# Design review: a minibinder against a DUF2384 domain-containing protein

Target sequence, from the Bacteroidota/Chlorobiota group: MNYASWDLSTAAAKISKGLPLRILTDIQKRLELSNTELAEAISIPVRTLARRRNEKRLSPTESERAWRIARLIDRAAEVLGGEEKARKWMKGPNYALGNVSPIEMAKTEPGTEIVEQLLGQIEHGIPV

Starting minibinder, 93 residues: MSSLDEILDSLFASSVRAAKAILREFAASPSKDKETADVYYLRLEDVAERLRKRYEAAVEDSDASEEEKERFRREYRRRRDEFKKEIDRAAKR

Predicted complex (target, then binder):
Amino acid sequence: MNYASWDLSTAAAKISKGLPLRILTDIQKRLELSNTELAEAISIPVRTLARRRNEKRLSPTESERAWRIARLIDRAAEVLGGEEKARKWMKGPNYALGNVSPIEMAKTEPGTEIVEQLLGQIEHGIPV
Amino acid sequence: MSSLDEILDSLFASSVRAAKAILREFAASPSKDKETADVYYLRLEDVAERLRKRYEAAVEDSDASEEEKERFRREYRRRRDEFKKEIDRAAKR
């Protein structure tokens, strides 16, 4: 599914109930992340990831983090013109972000906003 | 021995070392419950996935003929299966 297409009221309702594990496996496949990298990307201990794999559902807090990253991947794929370009862009150090990768920036909500703004600048042809 | 054979040997040696280190940590762990074992299993999955990715990159970057690359793909699969069996035996000890 395209997580960026959820309107905010739908996203809030789904996040409040806890998203199914599938959002993590989608992120992991699209970004080609190890299990350790996946846990780091959504800011949970590996022990928590192991537990969620058995439970098949995320907490609301974990769901919000996962949704932020999945939405960024969708936006990056749209703006940059494909999944491979989005994957490389999300994982690579970015000089406009102080040589921090977009996925690292997305660990916080303000960092996510910075990445969204950068994608908007790229989409509208602003040289960076 | 071709450069792909040397690369394959190096990749599996490093992966066996990494897997054995993880298994030693688990053996030394004060808890052997399912949740703890699942954490070590996730780390072993990462070793196997890193091996696969490094192998695929090495084959893709190689100047070898497509016929030779296919031979290496068959050899990789054989050794991967042996690696998994060895990890399973070691984990049961």
């Amino acid at each position: 599914m395209n997580y960026a297409s959820w309107d905010l009221s739908t996203a809030a309702a789904k996040i409040s109930k806890g998203l199914p594990l599938r959002i993590l496996t989608d992120i992991q496949k699209r970004l080609e992340l190890s299990n350790t990298e996946l846990a780091e990307a959504i800011s949970i201990p590996v022990r928590t990831l192991a537990r969620r794999r058995n439970e098949k559902r995320l907490s609301p807090t974990e769901s919000e983090r996962a949704w932020r990253i999945a939405r960024l991947i969708d936006r990056a794929a749209e703006v940059l013109g494909g999944e491979e370009k989005a994957r490389k862009w999300m994982k690579g150090p970015n000089y406009a972000l102080g040589n921090v990768s977009p996925i690292e920036m997305a660990k916080t909500e303000p960092g996510t906003e910075i990445v969204e703004q950068l994608l908007g600048q790229i989409e509208h042809g602003i040289p960076v | 021995m071709s450069s792909l054979d040397e690369i394959l040997d190096s990749l599996f040696a490093s992966s066996v070392r990494a897997a054995k280190a993880i298994l030693r940590e688990f053996a030394a762990s004060p808890s052997k419950d399912k949740e703890t074992a699942d954490v070590y299993y996730l780390r072993l999955e990462d070793v196997a996935e890193r091996l696969r990715k490094r192998y695929e990159a090495a084959v893709e970057d190689s100047d070898a003929s497509e016929e030779e690359k296919e031979r290496f793909r068959r050899e990789y699969r054989r050794r991967r299966d042996e690696f998994k069996k060895e990890i399973d035996r070691a984990a049961k000890r």

The site is a largely polar, arginine-rich surface formed by two target helices and a loop. Binder helix 2 lies across it, running from target R47, R51 and N54, past A50 and R53, to N35, T36 and loop residues S34 and E32.

All structures and changes in binding here come from computation, not experiment. Each mutant is made from, and compared with, the best design so far, called the parent sequence.

## 1. E35D and D46P

Binder E35 forms salt bridges with target R47 and R51, while binder D46 hydrogen-bonds to target N35 and T36, including their backbone. The mutant is predicted to impair binding severely. No reliable pose emerges, plausibly because proline removes those hydrogen bonds and distorts helix 2, though the shorter aspartate may contribute.

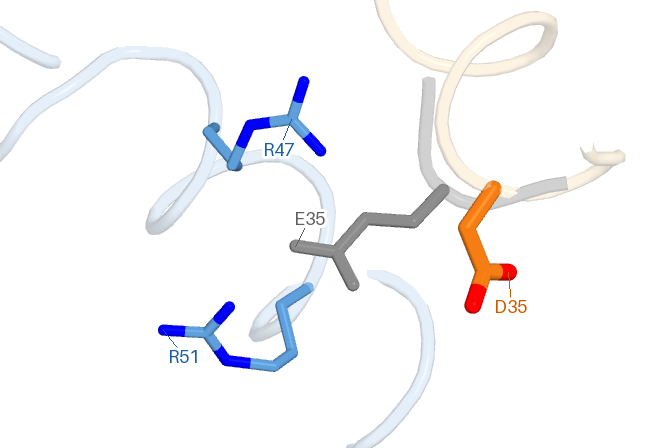
E35D overlaid on the parent pose, with the old side chain gray, the new one orange and target R47 and R51 blue. In every panel, a dashed line is a polar contact in that particular model; the text goes by what most predictions agree on, which may be fewer bonds.

## 2. V16L and D61E

Neither binder V16, in helix 1, nor D61, in helix 2, steadily touches the target. Predicted binding is essentially unchanged, and the parent sequence stays. Both conservative replacements also remain out of steady contact.

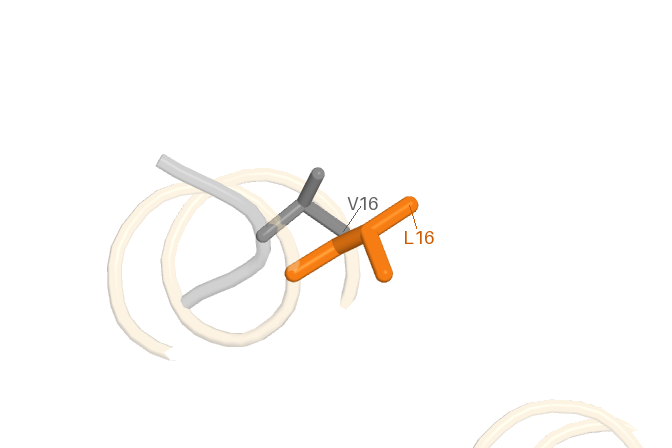
V16L, with no target residue near enough to draw.

## 3. E45Q and D46E

Binder E45 hydrogen-bonds to target N35 and pairs with R53; binder D46 holds target N35 and T36. These replacements are expected to hurt badly. The pose becomes uncertain, suggesting that the charge at 45, the short reach at 46, or both matter.

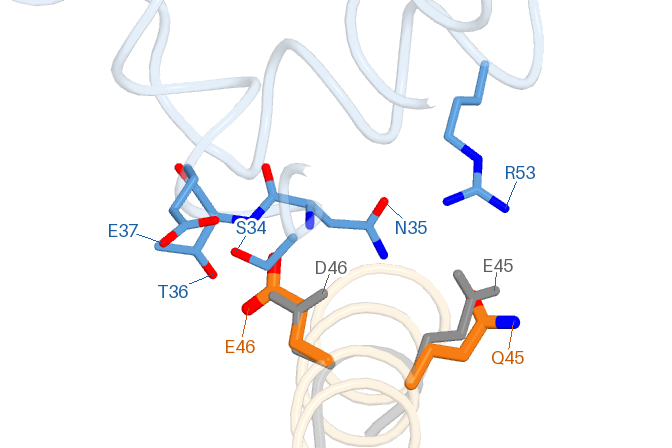
D46E and E45Q on the parent pose, with target S34 to E37 and R53.

## 4. K34R, D38S and D46N

Binder K34 grazes target N54, binder D38 hydrogen-bonds to it, and binder D46 engages target S34 to T36. The mutant is far inferior by the score and cannot be placed reliably. Neutral asparagine may suit the backbone amides at the start of a target helix less well than aspartate, but its effect is not isolated.

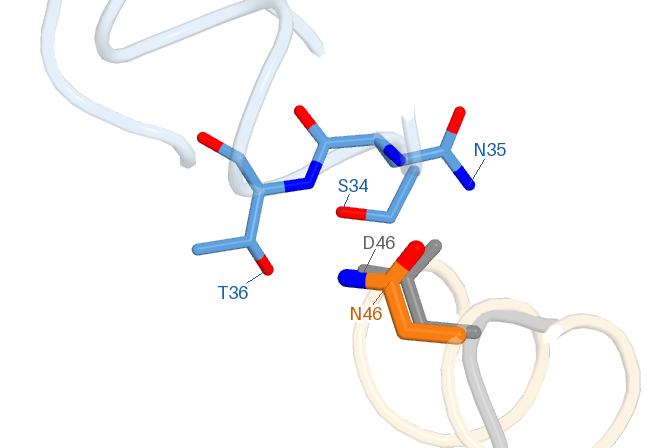
D46N on the parent pose, beside target S34, N35 and T36.

## 5. E35N and E45R

Both binder glutamates pair with target arginines: E35 with R47 and R51, E45 with R53. Replacing them is predicted to diminish binding sharply. No dependable complex results, probably because one negative charge is removed and another reversed opposite a positive surface.

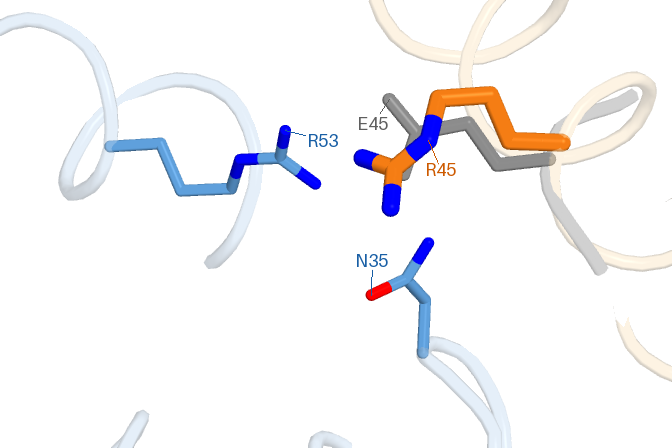
E45R on the parent pose, near target N35 and R53.

## 6. L23M, D38M and K53M

Binder L23, in helix 1, has no steady target contact; binder D38 and K53 hydrogen-bond to target N54 and the E32 backbone, respectively. The methionines are expected to hurt greatly. Docking becomes uncertain, perhaps because polar contacts disappear at both ends of the interface.

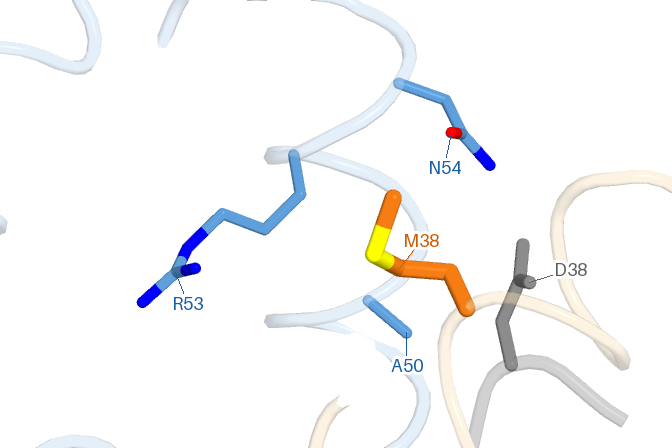
D38M with target A50, R53 and N54.

## 7. E35V, V39A and D46E

Binder E35 and V39 rest against target R47, and binder D46 bonds to target N35 and T36. This mutant is predicted to impair binding heavily and has no trustworthy pose. Lost salt bridges, reduced packing and an overlong acid at 46 could each contribute.

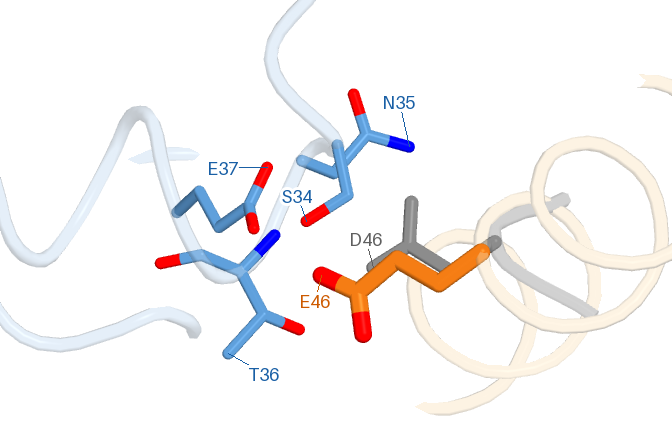
D46E on the parent pose, against target S34 to E37.

## 8. D38V, L42S and E45Y

Binder L42 nestles among target N35, L49, A50 and R53, flanked by the polar contacts of binder D38 and E45. By the score, the mutant is greatly inferior. Its placement is unresolved; serine probably underfills the central patch, while the other replacements remove acids.

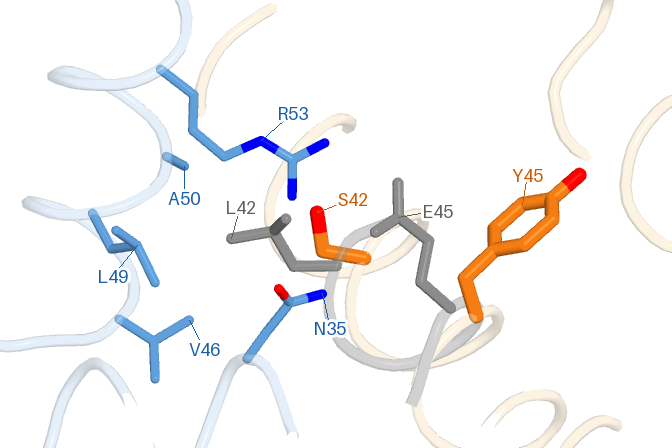
L42S and E45Y on the parent pose, with target N35, V46, L49, A50 and R53.

## 9. K34P, K53M and D63G

Binder K34 brushes target N54, binder K53 bonds to the target E32 backbone, and binder loop residue D63 has no steady partner. The combination is predicted to diminish binding strongly. No clear pose remains, possibly because proline strains helix 2 while methionine gives up a hydrogen bond.

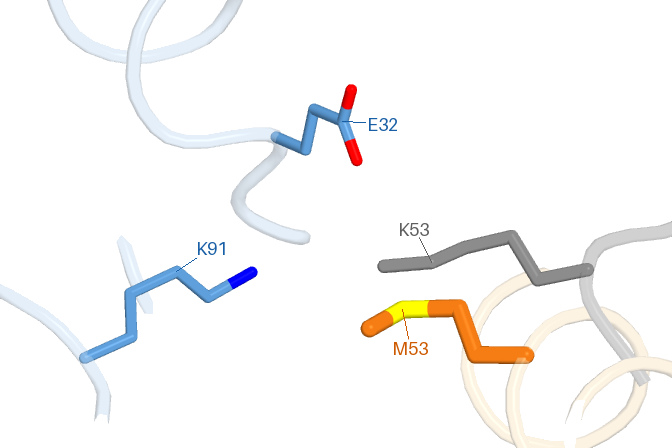
K53M near target E32 and K91.

## 10. E35Q and L42D

Binder E35 pairs with target R47 and R51, and binder L42 covers target L49 and A50. The mutant is expected to hurt binding severely. It finds no convincing pose. Burying aspartate against nonpolar side chains is probably costly, and glutamine cannot form salt bridges.

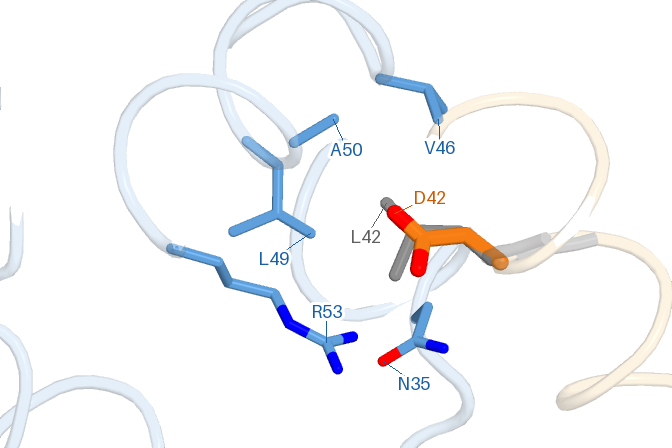
L42D on the parent pose, among target N35, V46, L49, A50 and R53.

## 11. S2P and K53M

Binder S2, near the N-terminus, lacks steady target contact, whereas binder K53 reaches the target E32 backbone. The mutant is inferior by the score, and its pose is uncertain. Every mutant carrying K53M has fared poorly, which implicates that replacement without isolating it.

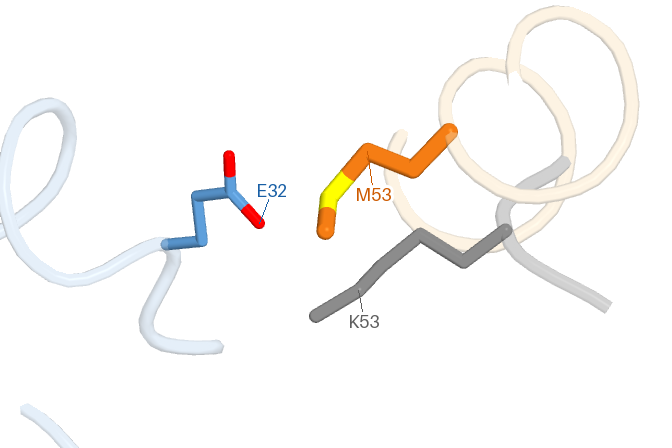
K53M beside target E32.

## 12. E49H and R80K

Neither binder E49, in helix 2, nor R80, in helix 3, contacts the target steadily. The pair is predicted to boost binding greatly, and both replacements enter the parent sequence.

Binder H49 lies against target E32, L33 and S34, hydrogen-bonding to the E32 and S34 backbone. Binder K53 trades its backbone bond for a salt bridge with target E32, although binder K53 and E56 now approach like charges, target R87 and E32 respectively. Since binder K80 makes no steady contact, histidine is the likelier cause: it adds packing and removes an acid near target E32.

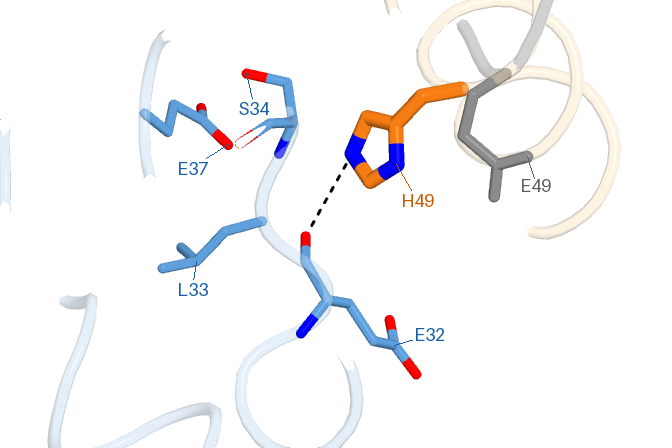
E49H with target E32, L33, S34 and E37.

## 13. D38E, Y41V and D81V

Binder D38 hydrogen-bonds to target N54, binder Y41 skims target R53, and D81, in binder helix 3, has no steady contact. The mutant is predicted to improve binding and becomes the parent sequence.

Binder E38 packs against target A50 and R53 and forms a salt bridge with the latter, while both valines stay peripheral. Binder E35 gains packing against target R51, binder K53 is no longer close to target R87, and binder K34 loses a hydrogen bond to target N54. Glutamate's longer reach is a plausible, unisolated cause.

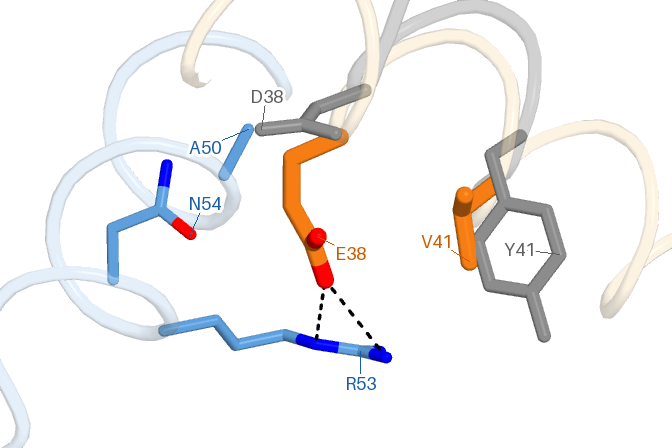
D38E and Y41V with target A50, R53 and N54.

## 14. E35A and K53R

Binder E35 pairs with target R47 and R51, and binder K53 with target E32. The replacements are expected to hurt and are dropped. Alanine only grazes the target, while the new arginine loses E32 and sits near positive target K91. Losing salt bridges at both ends probably explains the decline.

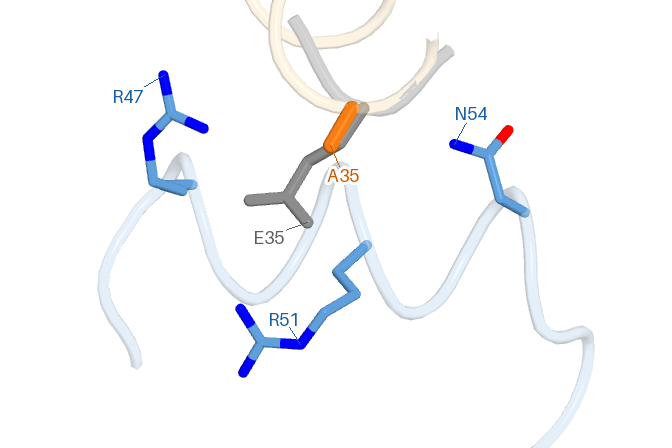
E35A with target R47, R51 and N54.

## 15. D5E, E38G and L42M

Binder D5, in helix 1, lacks steady contact; binder E38 and L42 both touch target A50 and R53. The mutant is about level by the score and is not kept. Methionine retains leucine's contacts and adds target V46, binder H49 bonds to the target E32 backbone, and glycine forfeits the salt bridge. Gains and losses may cancel.

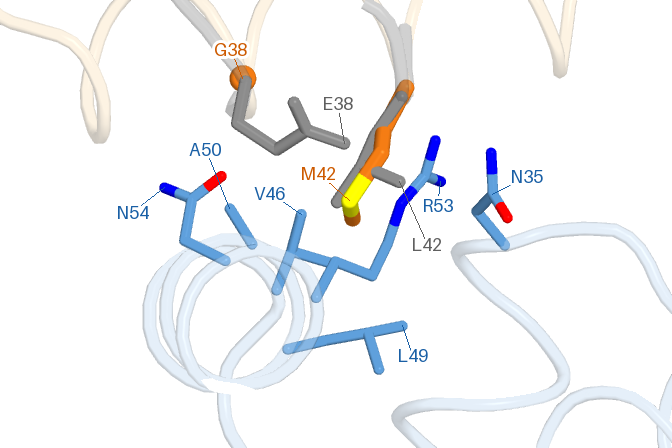
L42M and E38G with target N35, V46, L49, A50, R53 and N54.

## 16. K34H and H49Y

Binder K34 scarcely meets target N54, while binder H49 in this parent rests on target L33 and S34. The mutant is predicted to diminish binding. Binder H34 stays marginal, and tyrosine covers the loop and bonds to the target E32 backbone. Binder L42 gains target V46, but binder E38 loses packing against target R53. These contacts do not clearly explain the decline.

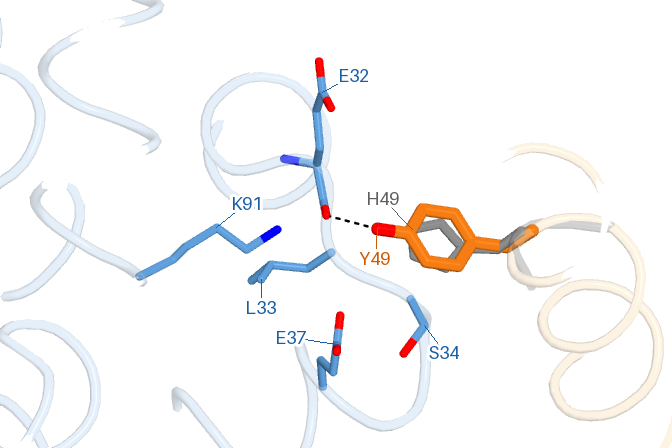
H49Y with target E32, L33, S34, E37 and K91.

## 17. E35D and V39I

Binder E35 pairs with target R47 and R51, and binder V39 leans on R47. Binding is expected to stay much the same, so the parent sequence stands. The salt bridges go, as does a hydrogen bond from binder T36 to target R47. Aspartate still touches target R51 and now bonds to N54, perhaps compensating, while isoleucine preserves valine's packing.

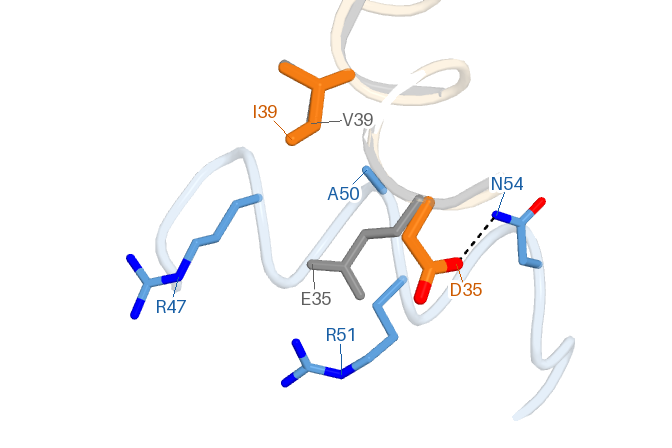
E35D and V39I with target R47, A50, R51 and N54.

## 18. E35M and L42Y

Binder E35 engages target R47 and R51, and binder L42 fills the central patch. The mutant is predicted to impair binding drastically, leaving no credible pose. Tyrosine may be too bulky here, although the lost charge at 35 could share responsibility.

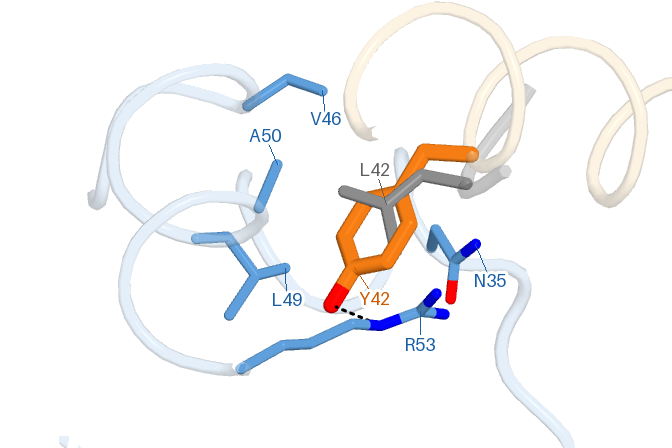
L42Y with target N35, V46, L49, A50 and R53.

## The final design and what the target wants

The best design is mutant 13, carrying D38E, Y41V, E49H, R80K and D81V. It is predicted to bind far better than the start, with a confidently modelled interface.

Final sequence: MSSLDEILDSLFASSVRAAKAILREFAASPSKDKETAEVYVLRLEDVAHRLRKRYEAAVEDSDASEEEKERFRREYRRRKVEFKKEIDRAAKR

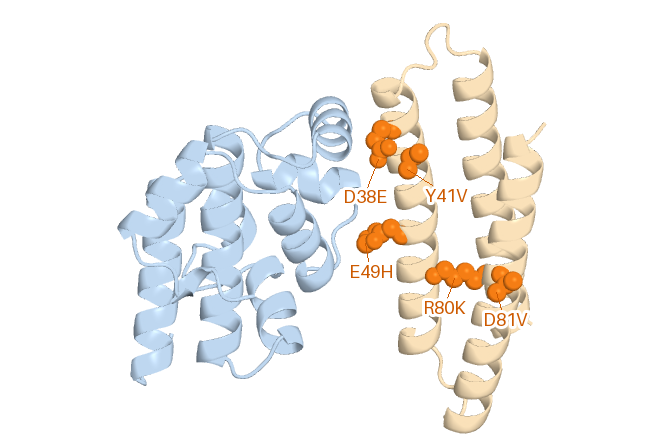
The final complex, with the target pale blue, the binder pale orange and changed side chains as orange spheres.

The predictions favor a helical face with acids around a nonpolar center. Binder position 42 suits leucine, or possibly methionine; mutants with serine, aspartate or tyrosine fare badly. Binder E35, E38 and E45 pair with target arginines, though D35 and G38 are each tolerated in one combination. Valine or isoleucine at binder 39 packs against target R47, to which binder T36 also hydrogen-bonds.

Toward the target loop, the predictions favor binder D46 against target N35 and T36, binder H49 against target L33 and S34, and binder K53 opposite target E32. They disfavor prolines in helix 2, replacing binder D46 or K53, and stripping several acids at once. Every mutant combines replacements, so these preferences for individual positions remain inferences.